# Residue replacements in a minibinder against a cyanobacterial DUF4352 protein

The target was a DUF4352 domain-containing protein from Cyanophyceae, possibly only part of the full chain. The site engaged by the starting 63-residue helical minibinder comprised the target's N-terminal helix and a loop-rich surface of aromatic, small polar and acidic residues. All complex structures were predicted, and effects on binding were computed from them rather than measured.

Target sequence: MSALALVVSGFTAYQVMNLKSSNALNASSNAVSVPSAPVSQTPAPNNSFQTVNPPAAAPTTAAAAIAPGQFVKPAFGTSAEVELLSVKRIRDPQTERPEIVNVQFRLRRLSHDLPSGFPTLSATSTSARNPETSETYDIAEFDRATSSIALTTIQPGASVDGYVWLRIPEGVSTIDLFLENTQAFQNVPIAN

Starting binder: SPDFLDIDYEALSDEEFQRVFLAWKRYLEREARRLGVSLAEYREIMREFHRLYELFYEARKAR

Folding the sequences together gives this model.
Amino acid sequence: MSALALVVSGFTAYQVMNLKSSNALNASSNAVSVPSAPVSQTPAPNNSFQTVNPPAAAPTTAAAAIAPGQFVKPAFGTSAEVELLSVKRIRDPQTERPEIVNVQFRLRRLSHDLPSGFPTLSATSTSARNPETSETYDIAEFDRATSSIALTTIQPGASVDGYVWLRIPEGVSTIDLFLENTQAFQNVPIAN
Amino acid sequence: SPDFLDIDYEALSDEEFQRVFLAWKRYLEREARRLGVSLAEYREIMREFHRLYELFYEARKAR
């Protein structure tokens, strides 16, 4: 258990006691800033997706890029929606093996309504499933996932883009994809 | 980092309550990255944070 986990656990216990006794909590700051957040990018619609079609290596099913609007699901009940912008296999920069899938998505707020739970989409909570084998896949590392997106920071009608890297073995061409607080996406093709 | 010491959580609107907890979550995310914690440790931290949020939310709603 890290020092950070111990701080959160101790702070949690103290906050519960404080709420029941109506006293303010004395929070300890361990923080200093820094590190890197990767930049969220808003891809241009018709320029970000290209299929390369070599004649000799066609797979049995086409591993085509997803089309704009093809994968949109309700999120936070009916308060928002998530669109998949890109689901694309890339090489792991450390191993150089093509076992990373970069999922890029857009969260669009539709209304002022908030769900009863904590209204964030944490890309680190993303998972996938192979619909043929039921094998599940997890994020590659938390530094390759967008920091939590809070619905309260998005004006209705506006959007925020995010991404996450999943570790998915070569040969998997189709996944079910699960983003936090978002209805599941089924049969999502992985582009190469 | 935000100072949570002098916040009257019962006086906050629902939006203000969410913003305070969002600031706290983002602080924890930055610290987890700075300290290089594992994915398993990060998830443990986030689980405890969400449990705390639910406790504050229920206590606030009950009054």
């Amino acid at each position: 258990m890290s020092a950070l986990a111990l701080v959160v656990s101790g702070f949690t216990a103290y906050q519960v006691m404080n709420l029941k006794s109506s006293n303010a909590l004395n929070a300890s700051s361990n923080a200093v800033s820094v590190p890197s957040a990767p930049v969220s990018q808003t891809p241009a619609p018709n320029n970000s997706f290209q299929t390369v079609n070599p004649p000799a290596a066609a797979p049995t099913t086409a591993a085509a890029a997803i089309a704009p609007g093809q994968f949109v699901k309700p999120a936070f009940g009916t308060s928002a929606e998530v669109e998949l912008l890109s689901v694309k296999r890339i090489r792991d920069p450390q191993t150089e093996r093509p076992e990373i899938v970069n999922v890029q998505f857009r969260l669009r707020r539709l209304s002022h309504d908030l769900p009863s739970g904590f209204p964030t989409l944490s890309a680190t909570s993303t998972s996938a499933r192979n619909p043929e084998t039921s094998e599940t896949y997890d994020i590659a590392e938390f530094d390759r996932a967008t920091s939590s997106i809070a619905l309260t920071t998005i004006q209705p009608g506006a959007s925020v883009d995010g991404y996450v890297w999943l570790r998915i073995p070569e040969g998997v061409s189709t996944i079910d994809l699960f983003l936090e607080n978002t209805q599941a996406f089924q049969n999502v093709p992985i582009a190469n | 980092s935000p100072d949570f010491l002098d916040i009257d959580y019962e006086a906050l609107s629902d939006e203000e309550f969410q913003r305070v907890f969002l600031a706290w979550k983002r602080y924890l995310e930055r610290e987890a990255r700075r300290l290089g914690v594992s994915l398993a440790e990060y998830r443990e931290i986030m689980r405890e944070f969400h449990r705390l949020y639910e406790l504050f939310y229920e206590a606030r709603k009950a009054r």

Each design was made from, and compared with, the incumbent, the best binder up to that point. Replacements always refer to the binder.

## 1. p.Leu5Lys

Leu5, in helix 1, grazed target Ala27. The replacement left a binder predicted to be about equally good, and was not retained. In a shifted pose, Lys5 only brushed target Met1, Ala5 and Ser9, suggesting that neither side chain contributed much.

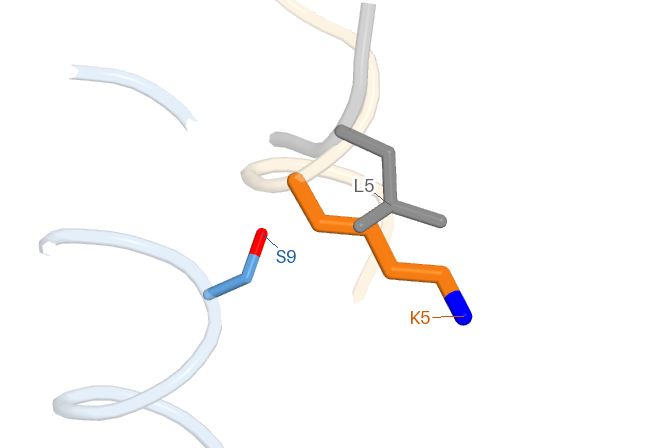
p.Leu5Lys near target Ser9, with the old binder overlaid on the new pose (old side chain gray, new orange, target residues blue). Only one of the repeated predictions is pictured each time, with dashes for its possible hydrogen bonds; the text goes by what most predictions agree on, which may be fewer bonds.

## 2. p.Leu5Ile/p.Arg26Gln/p.Leu52Tyr

Leu5 grazed target Ala27, Arg26 (helix 2) hydrogen-bonded to the target Ser148 backbone, and Leu52 (helix 3) lay against target Phe11, Thr12 and Gln15. According to the prediction, the trio made the binder no better or worse at holding the target, so the incumbent stood. In a different pose, Ile5 had no stable contact, Gln26 brushed target Ser148 and Tyr52 met target Val7. Individual effects could not be separated.

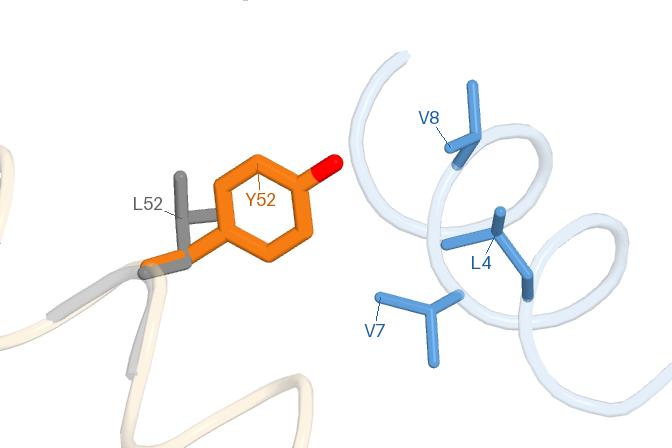
p.Leu52Tyr with target Leu4, Val7 and Val8, the old binder overlaid.

## 3. p.Glu10Leu/p.Gln18Glu/p.Met46Lys

Glu10 (loop) and Met46 (helix 3) lacked stable contacts, while Gln18 (helix 2) rested against target Pro119 and Thr152. Following these replacements, predicted binding was enhanced, and this design became the incumbent.

Leu10 brushed target Leu19, and Glu18 kept only target Thr152. Lys46 contacted target Ser122, hydrogen-bonded to Ser125 and formed a salt bridge with Glu180. Its charged amine plausibly suited this polar patch better than methionine, although no design isolated that replacement.

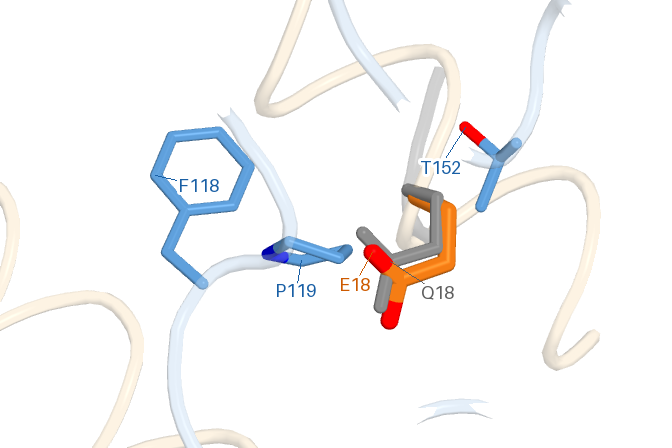
p.Gln18Glu with target Phe118, Pro119 and Thr152, the old binder overlaid.

## 4. p.Glu54Asp

Glu54, in helix 3, lightly touched target Gly117. The replacement gave a stronger predicted binder, which became the incumbent. Asp54 brushed target Gly117 and Phe118. A shorter acid may have fitted better beside this loop, but such faint contacts did not explain the gain.

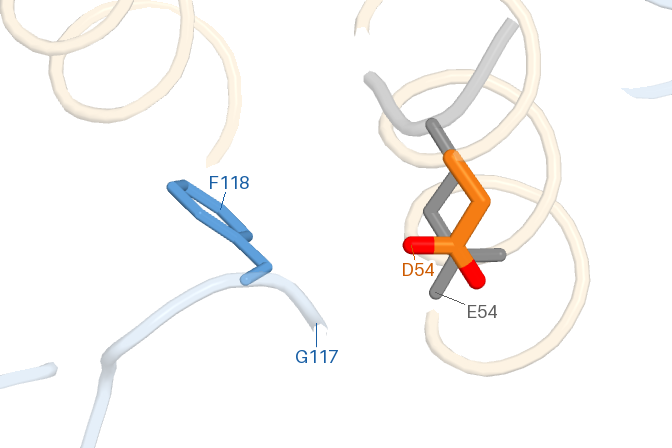
p.Glu54Asp beside target Gly117 and Phe118.

## 5. p.Tyr53Trp

Tyr53, in helix 3, lay against target Gly117 and Phe118. In the model, tryptophan made the binder far worse at holding the target, and it was discarded. Trp53 kept both contacts, reached target Pro119 and hydrogen-bonded to the target Ser116 backbone. Despite these additions, the larger ring may have disturbed the fit against the loop.

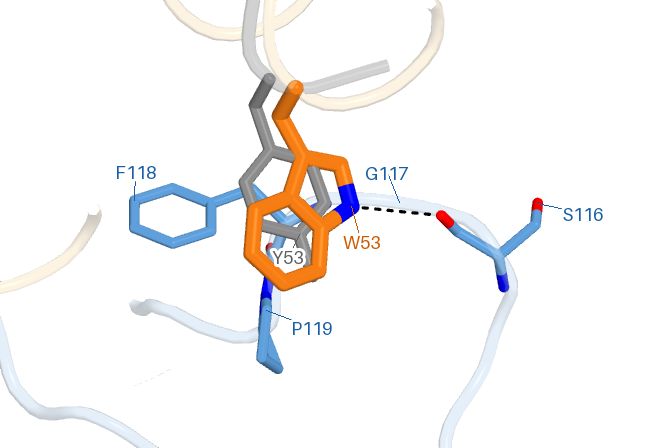
p.Tyr53Trp with target Ser116, Gly117, Phe118 and Pro119.

## 6. p.Asp54Gly

Asp54 grazed target Gly117 and Phe118. Following its replacement, computed binding was reduced, so aspartate stayed. Gly54 had no stable contact, and its flexibility may also have loosened helix 3 next to Tyr53.

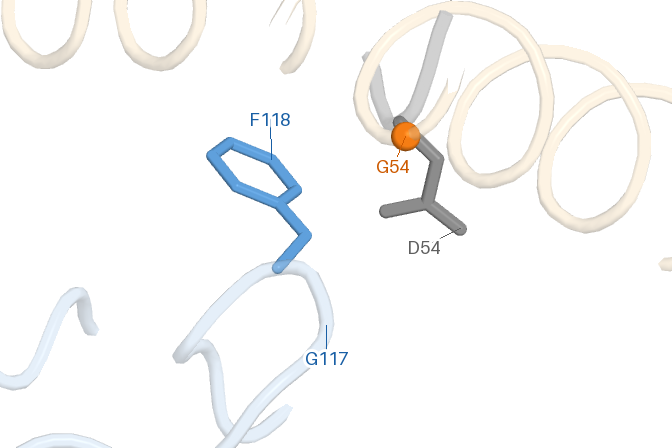
p.Asp54Gly near target Gly117 and Phe118.

## 7. p.Ile7Val/p.Tyr42Val/p.Ala59Leu

Ile7 (loop) had no stable contact; in helix 3, Tyr42 met target Phe142 and Ala59 met target Leu19. The combination left a much weaker predicted binder and was dropped. Val42 still reached target Phe142, while Val7 and Leu59 merely brushed target Ala5 and Leu4, respectively. Losing an aromatic ring or enlarging position 59 could have been costly, but neither was isolated here.

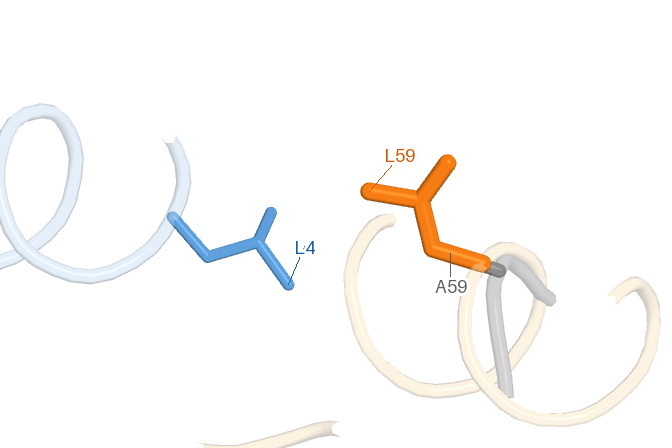
p.Ala59Leu near target Leu4, the old binder overlaid.

## 8. p.Leu52Phe

Leu52 contacted target Phe11, Thr12 and Gln15. According to the prediction, phenylalanine made the binder worse at holding the target, and the incumbent remained. Phe52 kept the same partners, but binder Leu55 lost target Gln15 and Leu19. The ring may have displaced the target helix in this pose, although tyrosine here, with other replacements, had brought no net penalty in design 2.

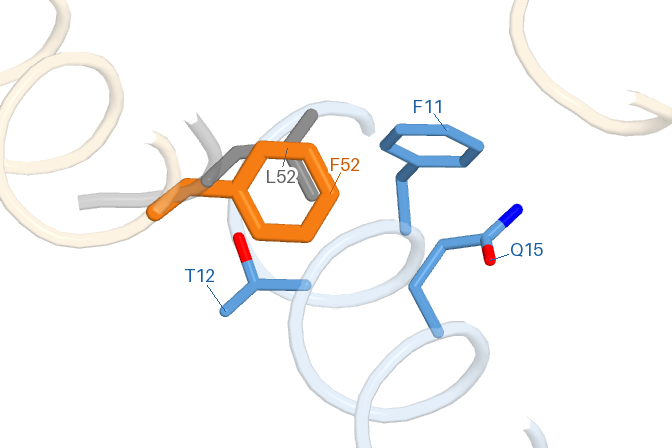
p.Leu52Phe against target Phe11, Thr12 and Gln15.

## 9. p.Arg26Gln/p.Arg33Ala

Arg26 hydrogen-bonded to the target Ser148 backbone. Arg33, also in helix 2, lay against target Phe142 and Asp143, hydrogen-bonding to the former's backbone and forming a salt bridge with the latter. Following both replacements, modelled binding was enhanced, giving a new incumbent.

Gln26 preserved the backbone bond and added contact with target Ser147, whereas Ala33 only grazed Arg33's former partners. Binder Leu22 gained target Ser148, and binder Leu39 gained target Asp138 and Phe142. Removing two long side chains may have allowed closer seating that outweighed the lost salt bridge, though neither replacement could be credited alone.

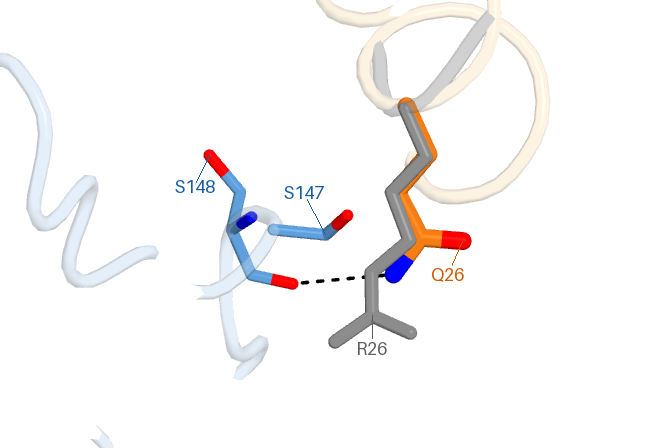
p.Arg26Gln with target Ser147 and Ser148, the old binder overlaid.

## 10. p.Glu18Ala

Glu18 rested against target Thr152. Alanine left a weaker predicted binder and was not kept. Ala18 scarcely reached the threonine, suggesting that this position needed a longer side chain.

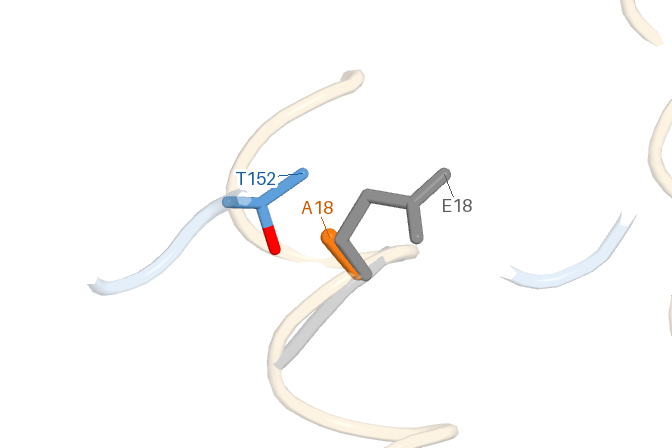
p.Glu18Ala near target Thr152, the old binder overlaid.

## 11. p.Ala23Glu

Ala23, in helix 2, had no stable target contact. Glutamate was predicted to make the binder no better or worse at holding the target, so the incumbent stood. Glu23 likewise found no partner, consistent with a position outside the interface.

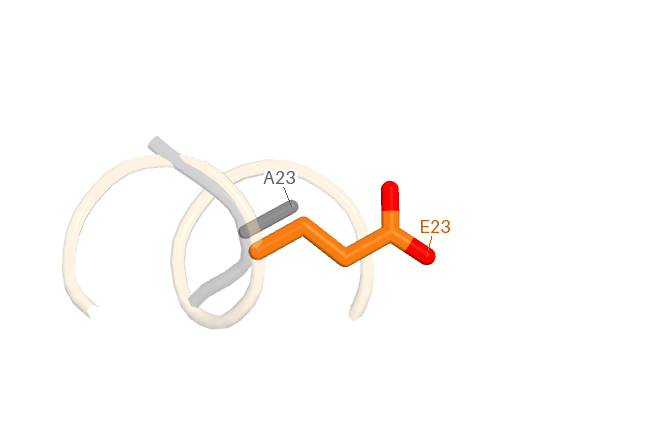
p.Ala23Glu, with no target residue close enough to be drawn.

## 12. p.Leu55Glu

Leu55, in helix 3, had no stable target contact in this incumbent. Following its replacement, predicted binding was sharply reduced, and leucine stayed. Glu55 made no stable contact either, but the pose shifted and binder Glu18, Lys25 and Lys46 lost their links to target Thr152, Ser122 and Glu180, respectively. The charge may have acted indirectly by unsettling the binder's hydrophobic packing.

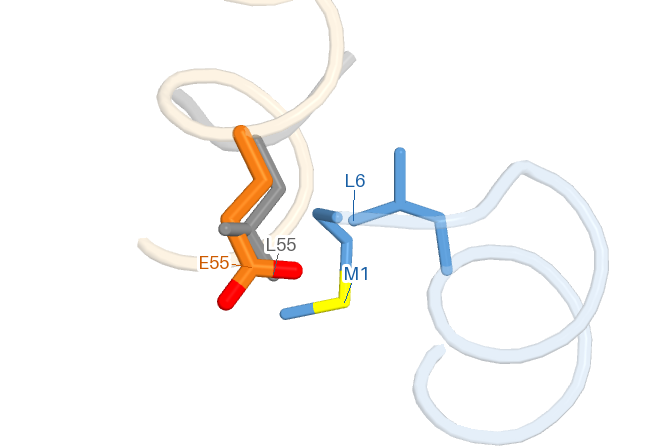
p.Leu55Glu near target Met1 and Leu6.

## 13. p.Ala59Arg

Ala59 also lacked a stable contact in this incumbent. Arginine left a much weaker binder in the prediction and was discarded. The pose changed, yet Arg59 found no steady partner, so direct contacts did not explain the loss. Together with design 7, this suggested poor tolerance of bulk here.

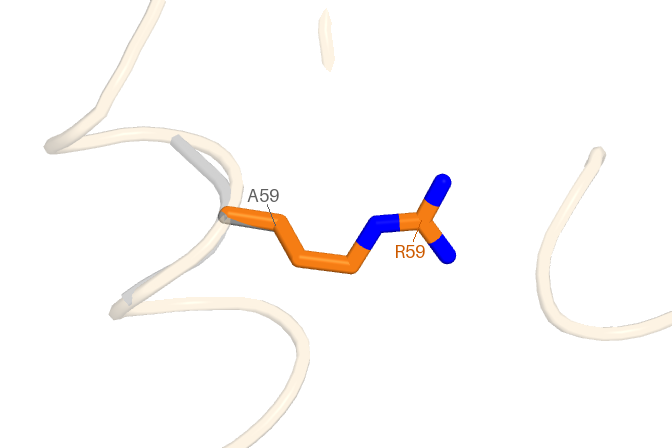
p.Ala59Arg with the old binder overlaid and no target residue close enough to be drawn.

## 14. p.Glu18Ile/p.Tyr53His

Glu18 contacted target Thr152, and Tyr53 contacted target Gly117 and Phe118. According to the prediction, the pair made the binder far worse at holding the target, and neither was retained. Both positions kept their partners and Ile18 added target Pro119, while the salt bridge to target Glu180 passed from binder Lys46 to Lys25. Histidine, like tryptophan, may have matched the loop less well than tyrosine, but isoleucine could also have been responsible.

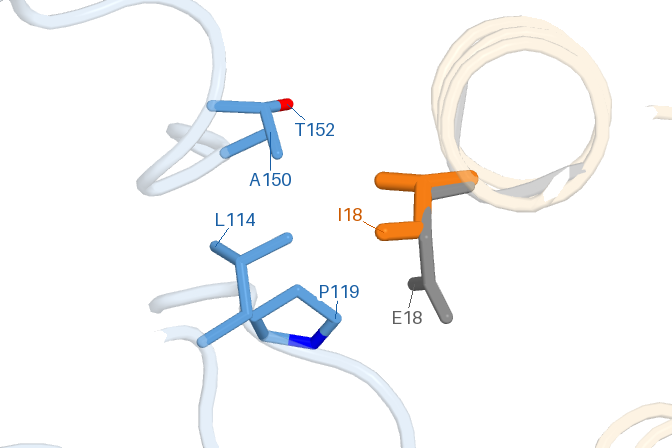
p.Glu18Ile with target Leu114, Pro119, Ala150 and Thr152, the old binder overlaid.

## 15. p.Phe21Met

Phe21, in helix 2, lay against target Phe118. Following its replacement, computed binding was greatly reduced, so the incumbent remained. Met21 still touched that residue, but binder Glu18 lost target Thr152 and binder Lys25 lost its hydrogen bond to target Ser122. A flexible chain probably supported the target's ring less well than a rigid aromatic.

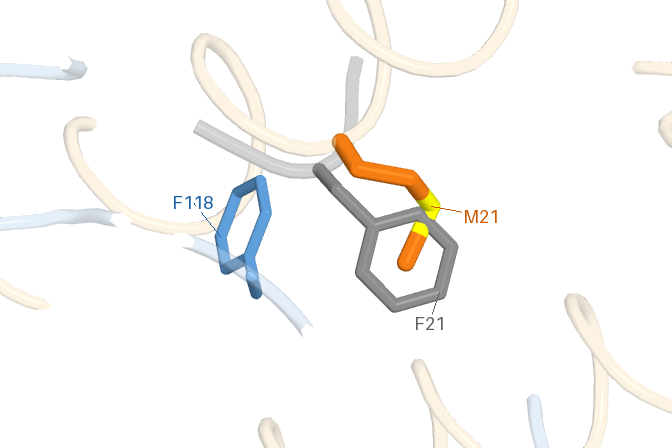
p.Phe21Met against target Phe118.

## 16. p.Phe21Met/p.Ala23Glu/p.Leu52Tyr

Phe21 contacted target Phe118, while Ala23 and Leu52 had no stable partners in this incumbent. The combination left a far weaker predicted binder and was dropped. Met21 kept target Phe118, Glu23 found no partner and Tyr52 brushed target Thr12. Given designs 11 and 15, methionine was the likeliest cause.

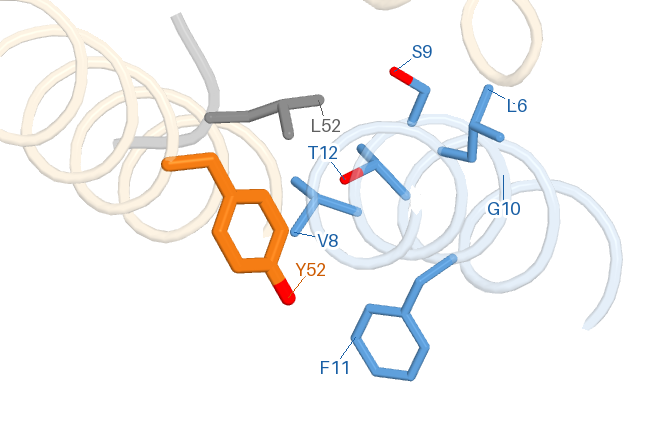
p.Leu52Tyr beside target residues including Phe11 and Thr12.

## 17. p.Phe56Glu

Phe56, in helix 3, had no stable target contact in this incumbent. Glutamate was predicted to make the binder far worse at holding the target and was not kept. No reliable pose emerged, so new contacts could not be assigned. Exchanging a large hydrophobic group for a charge may have destabilized the binder itself.

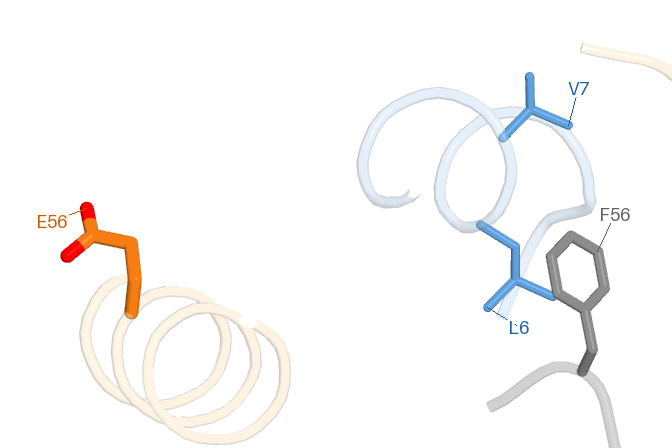
p.Phe56Glu overlaid on the earlier design's pose, near target Leu6 and Val7.

## Final binder and target preferences

Design 9 was the best overall, carrying p.Glu10Leu/p.Gln18Glu/p.Arg26Gln/p.Arg33Ala/p.Met46Lys/p.Glu54Asp. Its predicted binding far exceeded that of the starting binder, and its interface was modelled with confidence.

Final binder: SPDFLDIDYLALSDEEFERVFLAWKQYLEREAARLGVSLAEYREIKREFHRLYDLFYEARKAR

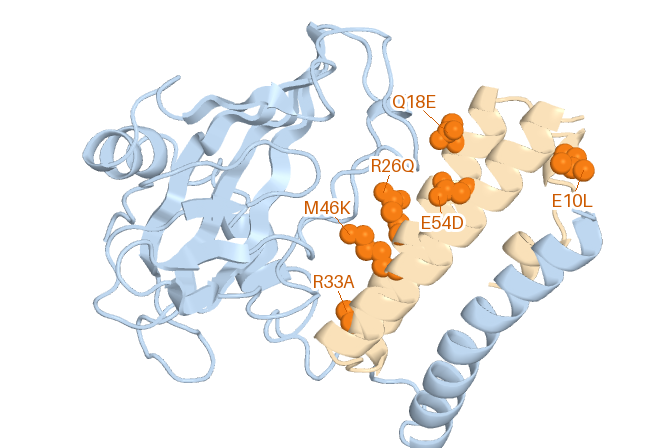
The final complex, with the target pale blue, the binder pale orange and side chains differing from the start as orange spheres.

The predictions favored an aromatic cluster around target Phe118, formed by binder Phe21, Phe49, His50 and Tyr53, with phenylalanine preferred at 21 and tyrosine at 53. Hydrogen-bonding side chains served the neighboring loops: binder Lys25 engaged target Thr120 and Ser122, while binder Gln26 and Glu29 engaged target Ser148. Binder Lys46 and Arg43 supplied positive charges for target Glu180 and Asp138, respectively. Binder Leu39 and Tyr42 covered target Phe142, and binder Leu22 met target Ser148 and Ala150. Of these residues, several were never varied, so their roles rested on modelled contacts alone.

At the edges, the predictions favored a side chain at 18 long enough to reach target Thr152, aspartate at 54, and glutamine at 26 together with alanine at 33. They disfavored methionine at 21, phenylalanine at 52, tryptophan at 53, glycine at 54, glutamate at 55 or 56, and bulk at 59, even where the original residue made no stable contact with the target.